# Reading a nanobody interface on the RelE toxin

The surface this nanobody covers combines an exposed strand edge with neighboring helices, which offer acidic side chains beside a hydrophobic patch. It belongs to RelE from Pseudonocardiaceae, the mRNA-cleaving toxin of a RelBE toxin-antitoxin system.

Target sequence: MTKLNHDASPSAYGVRMSEQAEKGLKQLRPERLADTAMSFIWNDLPSDPTEYGDYGRKLHGALTGKYSAKRKKFRIVYRITSNPDMIEILEIHPR

Starting nanobody: QVQLQESGGGLVQAGGSLRLSCAASGSIERILMMGWYRQAPGKQRELVAHSFSSGSTNYADSVKGRFTISRDNAKNTVYLQMNSLKPEDTAVYYCNAPIYVRGSWAQNYWGQGTQVTVSS

Predicted structure:
Amino acid sequence: MTKLNHDASPSAYGVRMSEQAEKGLKQLRPERLADTAMSFIWNDLPSDPTEYGDYGRKLHGALTGKYSAKRKKFRIVYRITSNPDMIEILEIHPR
Amino acid sequence: QVQLQESGGGLVQAGGSLRLSCAASGSIERILMMGWYRQAPGKQRELVAHSFSSGSTNYADSVKGRFTISRDNAKNTVYLQMNSLKPEDTAVYYCNAPIYVRGSWAQNYWGQGTQVTVSS
Repeated sequence: MTKLNHDASPSAYGVRMSEQAEKGLKQLRPERLADTAMSFIWNDLPSDPTEYGDYGRKLHGALTGKYSAKRKKFRIVYRITSNPDMIEILEIHPR
Repeated sequence: QVQLQESGGGLVQAGGSLRLSCAASGSIERILMMGWYRQAPGKQRELVAHSFSSGSTNYADSVKGRFTISRDNAKNTVYLQMNSLKPEDTAVYYCNAPIYVRGSWAQNYWGQGTQVTVSS
């Protein structure tokens, strides 16, 4: 894998997606909604997936340690790791 | 184990055309989408185009009508046909794909990049 030495974002996060999340993605309707979700997950969310960014919120209770990002027609449940900085996409649901 | 290899970059005059290619190879179970990004000196990397597994495409506004993404699924290859090139299209172009390798999570893979330089 080739990384850009000139990436100006020190908080840029990698992304990986579970098979469960992919199943949720494939169930979104209409099909273009899945394309929108993919674009958001791989292109927008990584800039700052934390609660200090534009998208993420911490979850509580039984879901402590996870985050949710809500968009108009879908919601994403994910985890954030460090060393390496990664977003782990766990679930994708319609709204 | 997975490698993305770009080709087709170069120097071209404004108004000209180039065709970029990117072939994915290795232990590939499933490619979720393929896309092109670019990065000009001193700027952040930006999306150019996505080709989704559904067959749909998406383009940055700055390239709509001039660039066309396409793919050959049998070869795990994505193309970017770039027409009516402008000096502001000058950048390193990177291929990107989230790919499942057997029994695991899908992860982003990136190519090395190919330089496109458009002279006025």

Numbering runs sequentially along each chain, with no antibody scheme. All structures and binding effects here are computed, and none is measured.

At the start, the binder's CDR3 lies along the target's Arg16 to Glu19 and reaches Trp42. CDR1 meets the target's Glu22 and Met38, while CDR2 hydrogen-bonds to its Asp35. Each mutant is built from, and compared with, the best design so far, called the working design.

## The rim of the interface

What does N108W do in CDR3?

Prediction: The mutant is expected to be a weaker binder. The binder's Asn108 rests against the target's Trp42, and tryptophan keeps that contact while reaching Val15. Elsewhere, a backbone hydrogen bond to the target's Glu19 passes from the binder's Tyr100 to Ser104, suggesting that the bulky ring shifts the loop.

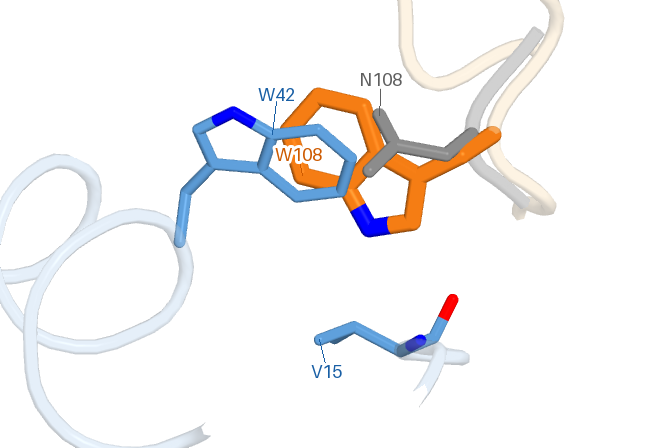
N108W beside the target's Val15 and Trp42, with the old side chain gray, the new one orange and target residues blue. Dashes in these pictures mark polar contacts in a single prediction; the description keeps to bonds found in a majority of the models.

How does S54N/S104R fare?

Prediction: A much weaker binder is expected. Ser54 in CDR2 hydrogen-bonds to the target's Asp35, while Ser104 in CDR3 only grazes Glu19. With both serines enlarged, the mutant cannot be placed reliably on the target, and neither substitution can be singled out.

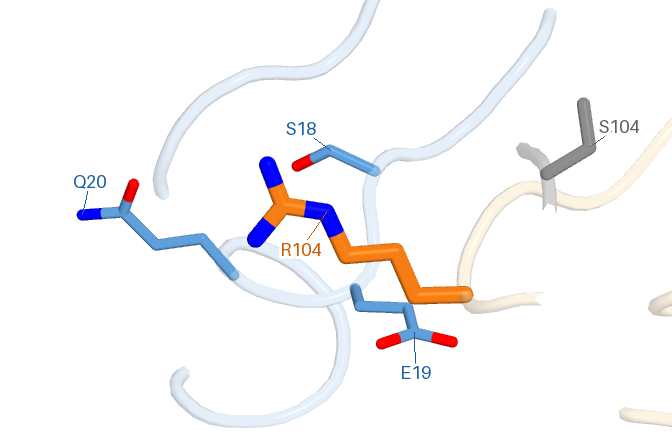
S104R near the target's Ser18, Glu19 and Gln20, with the mutant laid onto the earlier design's pose.

What happens with L32F/N108L?

Prediction: This pair should make a weaker binder. Phe32 keeps the old leucine's contact with the target's Met38 and adds Glu22, while Leu108 stays against Trp42. However, the binder's Tyr100 loses its hydrogen bonds to the backbone of Ser18 and Glu19, which may outweigh the added hydrophobic surface.

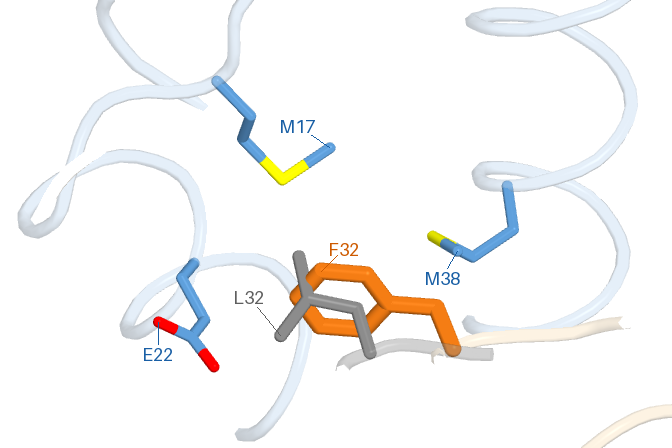
L32F among the target's Met17, Glu22 and Met38.

## Around Glu22 and Trp42

What is the effect of R30Y in CDR1?

Prediction: Expect a much weaker binder. The binder's Arg30 forms a salt bridge with the target's Glu22, although it also sits near the positive Lys26. Tyrosine removes the charge, and no dependable binding arrangement emerges. In this design, the salt bridge is plausibly an anchor.

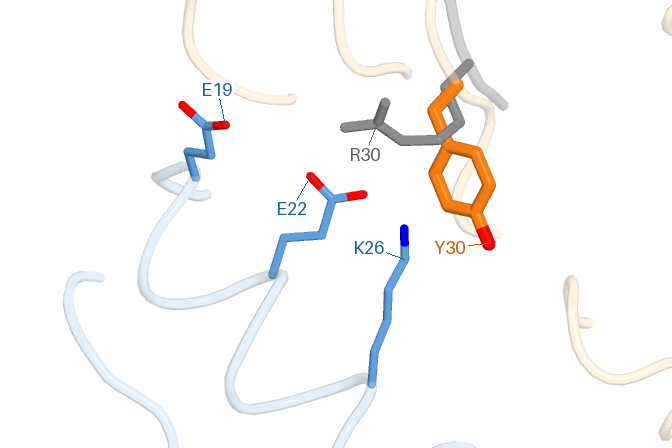
R30Y beside the target's Glu19, Glu22 and Lys26.

And P98A in CDR3?

Prediction: The result is expected to be a weaker binder. Alanine touches the target's Trp42 as proline does, and the binder's Gln107 gains contact with Arg16. The contacts do not explain the decline, though losing proline's rigid ring could loosen the loop.

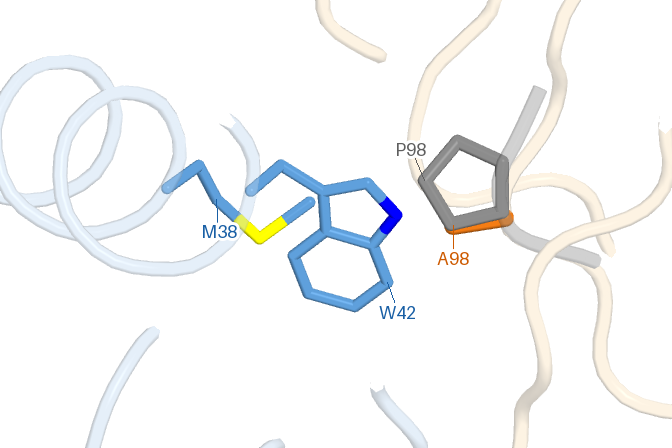
P98A next to the target's Met38 and Trp42.

Where does P98T/Y100H lead?

Prediction: It leads to what is expected to be a weaker binder. Thr98 adds contact with the target's Met38 and a hydrogen bond to Trp42. His100 still hydrogen-bonds to Glu22, but lacks tyrosine's bonds to the backbone from Met17 to Glu19. The binder's Met33 also leaves Met38, so the gains apparently fall short of the losses.

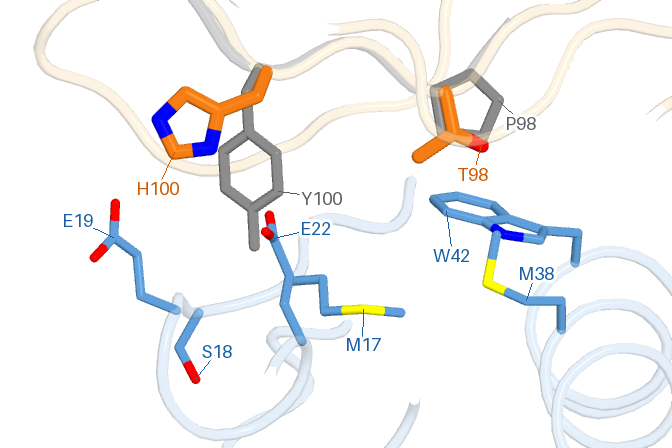
P98T/Y100H with the target's Met17, Ser18, Glu19, Glu22, Met38 and Trp42.

How about P98A/Y100R?

Prediction: This mutant is expected to be a stronger binder, and it becomes the working design. Ala98 stays against the target's Trp42. Arg100 gives up tyrosine's backbone hydrogen bonds but forms a salt bridge with Glu22, and the binder's Glu29 is no longer close to the like-charged Glu19. Since P98A alone is unfavorable, the gain points to arginine, whose charge suits this acidic helix.

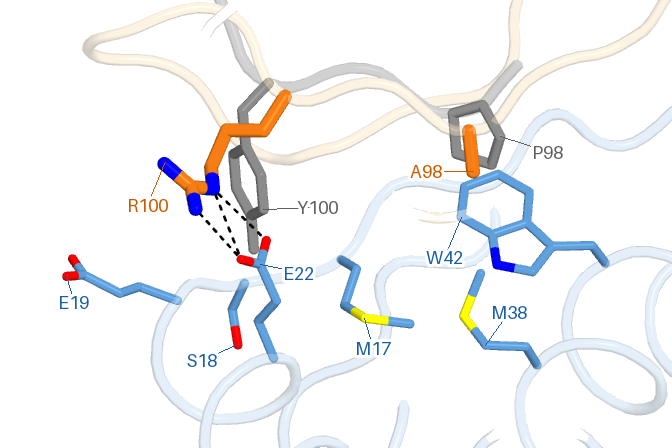
P98A/Y100R with the target's Met17, Ser18, Glu19, Glu22, Met38 and Trp42.

## Asp35, Met38 and the strand edge

What does F52L/S56E do in CDR2?

Prediction: It is expected to be a much weaker binder. Leu52 still meets the target's Asp35 and Met38, as phenylalanine does. Glu56, however, replaces serine's hydrogen bond to Asp35 with a nearby negative charge, and the binder's Ser54 loses contact with Glu31. Repulsion is a likely cause, though the smaller residue at 52 may contribute.

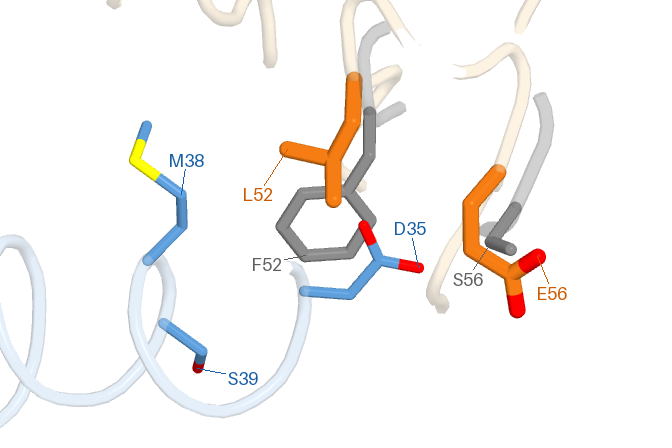
F52L/S56E facing the target's Asp35, Met38 and Ser39.

What follows from M33F/W105T?

Prediction: The mutant should be a far weaker binder. The binder's Met33 touches the target's Trp42, while Trp105 spreads across Arg16, Met17, Ser18, Glu88 and Leu90. No trustworthy complex is found after the change. Threonine could hardly cover the same area, but crowding by Phe33 is also possible.

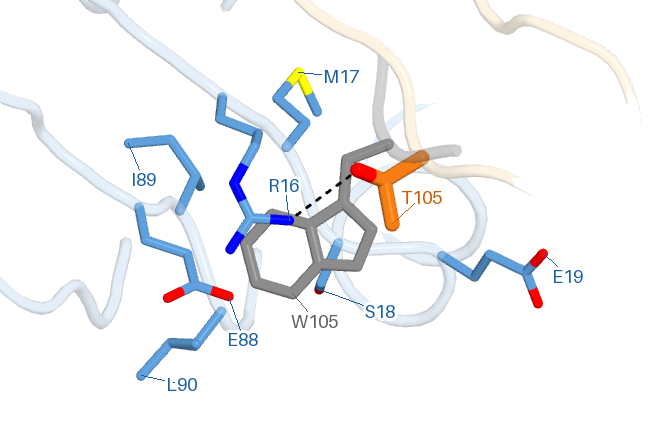
W105T by the target's Arg16 to Glu19 and Glu88 to Leu90.

How much does A106G matter?

Prediction: A much weaker binder is the expectation. Glycine preserves alanine's backbone hydrogen bond to the target's Met17, while the binder's Leu32 loses contact with Met38. That seems little for so large an effect. Alanine's methyl group may steady the loop in a way that flexible glycine cannot.

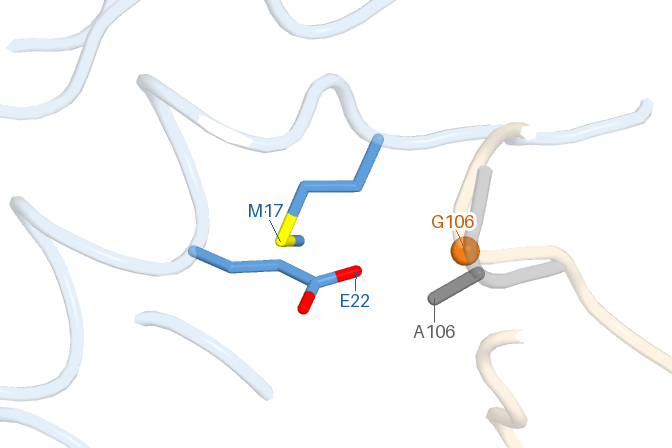
A106G near the target's Met17 and Glu22.

What comes of F52K/Q107M?

Prediction: This is expected to be a much weaker binder. The binder's Phe52 lies against the target's Asp35 and Met38, and Gln107 against Arg16. The mutant's position on the target is uncertain. Lysine might seem a match for Asp35, but it puts a charge beside hydrophobic Met38, and its effect cannot be separated from that of Met107.

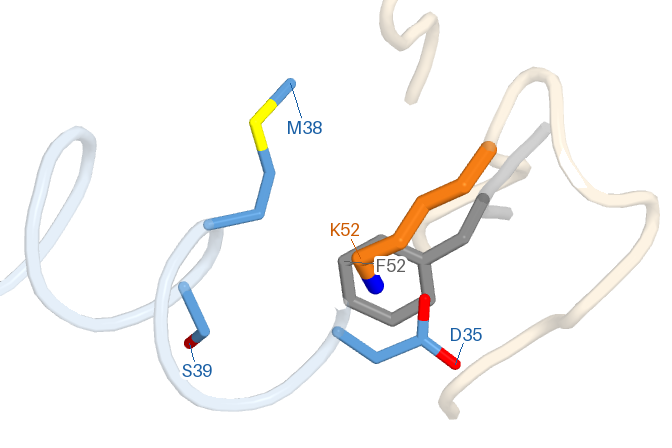
F52K beside the target's Asp35, Met38 and Ser39.

## The helices facing the loops

How does L32I/R100Q compare?

Prediction: It should be a far weaker binder. In the working design, Leu32 touches the target's Glu22 and Met38, and Arg100 pairs with Glu22. The substitutions move a branch point and remove a charge, leaving no reliable model of the complex. Losing the salt bridge is a plausible cause, though isoleucine may also fit poorly.

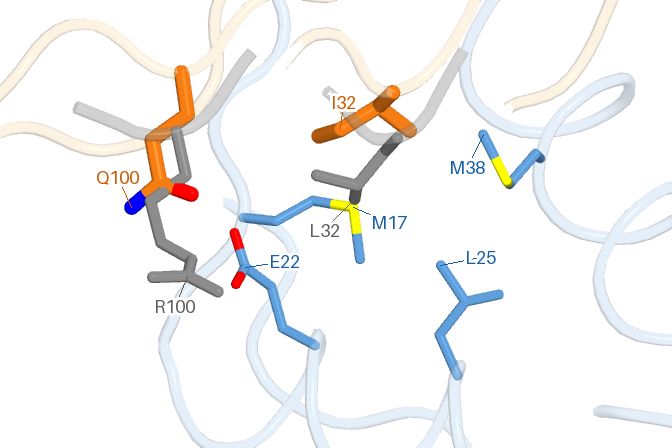
L32I/R100Q around the target's Met17, Glu22, Leu25 and Met38.

What about R30Y/S56G?

Prediction: The pair is expected to give a stronger binder and is carried forward. By now the binder's Arg30 has no salt bridge and merely sits near the target's like-charged Lys26. Tyr30 removes that repulsion and hydrogen-bonds to Glu22, while Arg100 adds a salt bridge with Glu19. Gly56 gives up serine's hydrogen bond to Asp35.

R30Y may be tolerated this time because Arg100 now supplies the positive charge, although the share owed to S56G is unknown.

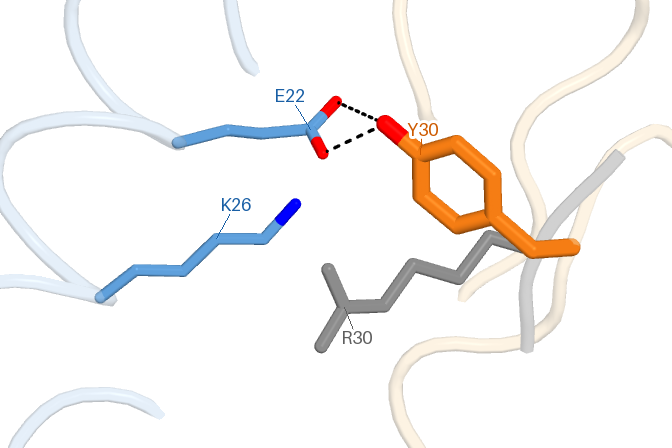
R30Y beside the target's Glu22 and Lys26.

What changes with Y30R/N108D?

Prediction: The mutant is expected to be about as strong a binder, so the working design stays. Arg30 regains its salt bridge with the target's Glu22, along with its proximity to Lys26. Asp108 keeps asparagine's contacts and adds a hydrogen bond to the backbone of Val15. The binder's Arg100 loses its bridge to Glu19, so these changes may cancel.

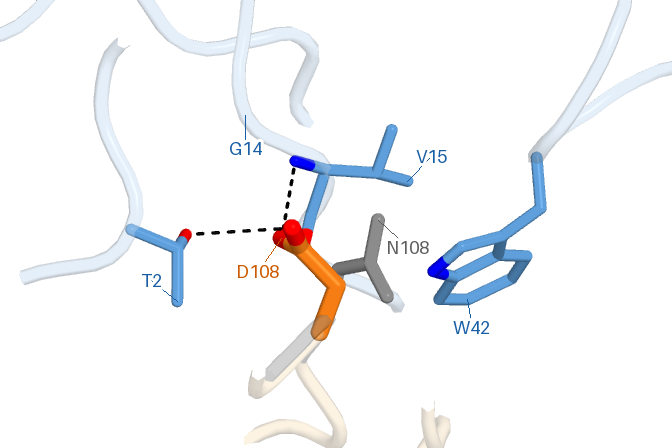
N108D near the target's Thr2, Gly14, Val15 and Trp42.

What does R100S do?

Prediction: Serine is expected to make a weaker binder. The binder's Arg100 forms salt bridges with the target's Glu19 and Glu22, whereas short, neutral serine only brushes Glu22. This single substitution supports the value of a long, positive side chain here.

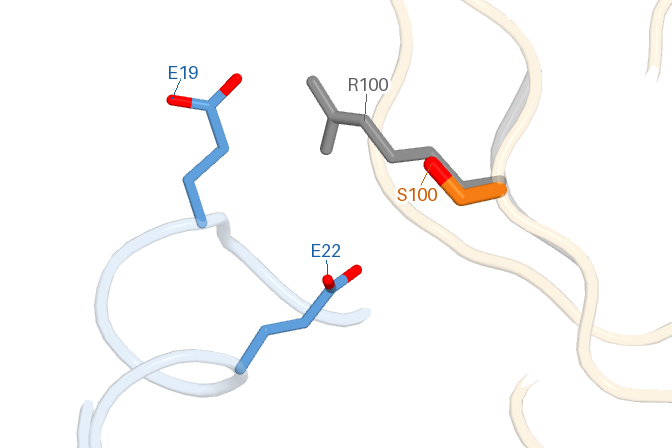
R100S facing the target's Glu19 and Glu22.

And S54A?

Prediction: A weaker binder is expected. The binder's Ser54 touches the target's Glu31 and hydrogen-bonds to Asp35, while alanine scarcely reaches either. In CDR1, Tyr30 also loses Glu22 and Leu32 loses Met38, suggesting that one hydroxyl helps position more than its own loop.

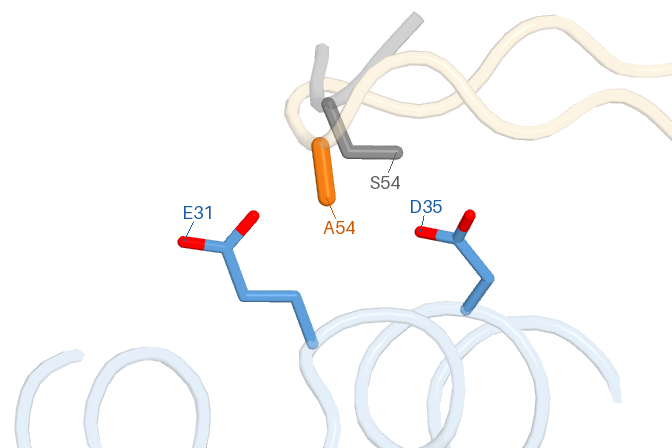
S54A beside the target's Glu31 and Asp35.

## Along Met38 and Trp42

How does L32F/F52L turn out?

Prediction: It is expected to be a weaker binder. Phe32 extends leucine's contacts to the target's Met17, Leu25 and Lys26, but Leu52 loses the old ring's hold on Met38. The binder's Tyr30 also leaves Glu22 for Lys26, and His50 gains a hydrogen bond to Asn43. Moving bulk between the loops seems to rearrange the interface without improving it.

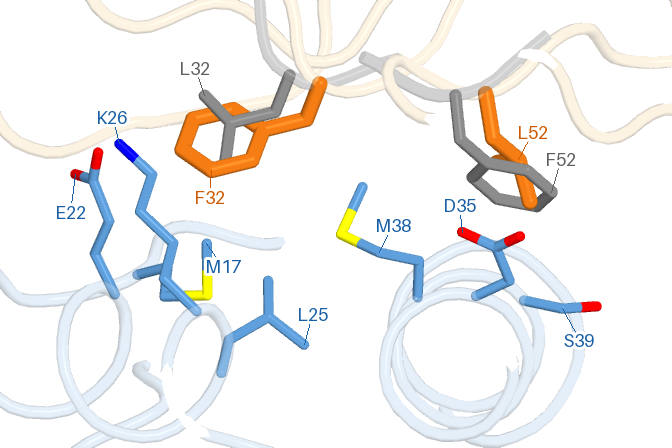
L32F/F52L among the target's Met17, Glu22, Leu25, Lys26, Asp35, Met38 and Ser39.

What is the effect of N96H at the base of CDR3?

Prediction: This mutant is expected to be a stronger binder and becomes the working design. The binder's Asn96 has no consistent target contact, whereas histidine settles against Trp42. Tyr30 loses its contacts with Glu22, and Arg100 lies closer against Glu22 and near Lys26. Ring-to-ring contact with the tryptophan probably outweighs the costs.

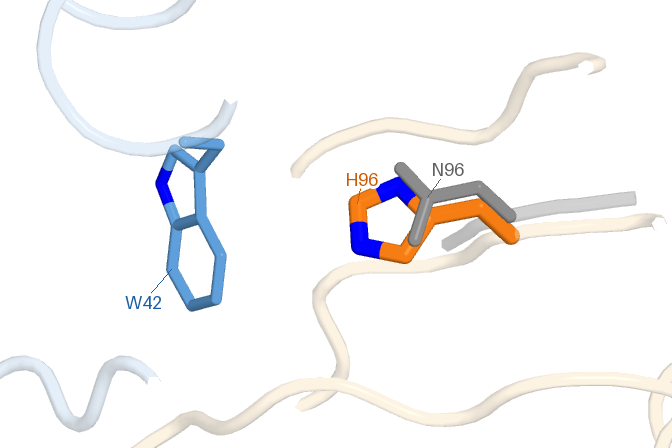
N96H against the target's Trp42.

## What this target wants from a binder

The best design carries R30Y/S56G/N96H/P98A/Y100R. It is expected to be a much stronger binder than the starting nanobody, and its interface is modelled with confidence.

Final sequence: QVQLQESGGGLVQAGGSLRLSCAASGSIEYILMMGWYRQAPGKQRELVAHSFSSGGTNYADSVKGRFTISRDNAKNTVYLQMNSLKPEDTAVYYCHAAIRVRGSWAQNYWGQGTQVTVSS

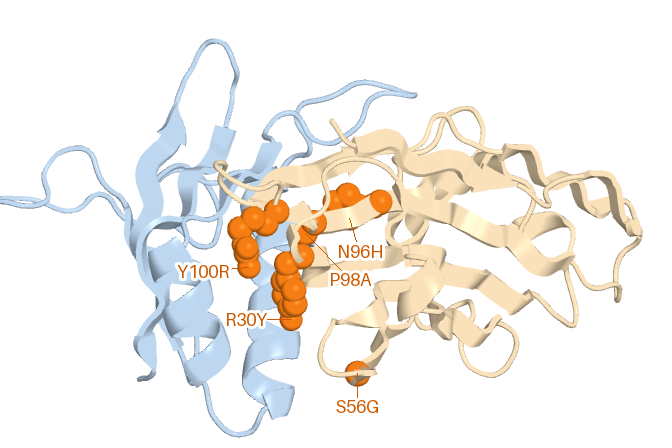
The final complex, with the target pale blue, the binder pale orange and side chains that differ from the start as orange spheres.

The predictions favor a long, positive side chain at binder position 100, paired with the target's Glu22. They also favor covering the target's Trp42 with His96, alongside the binder's Met33, Ala98 and Asn108. The binder's Leu32 and Phe52 cover Met38, and its Ser54 offers a small hydrogen-bond donor to Asp35. Framework residues Tyr37 and Leu47 meet the target's Asn43.

Along the strand edge, the predictions favor keeping the binder's Ala106 and Asn108, whose backbones bond to the target's Met17 and Val15, with Trp105 spread over the adjacent surface. The evidence for Trp105, Leu32 and Phe52 is less direct, since each is changed only alongside another residue. Position 30 depends on its neighbors, and Tyr30 makes no steady contact in the final model.

The predictions disfavor glycine at 106, tryptophan at 108, removing the charge at 100 or the hydroxyl at 54, and probably an acidic side chain at 56, next to the target's Asp35. Added bulk appears useful where it reaches uncovered surface, as His96 does, but extra contacts alone do not promise stronger predicted binding.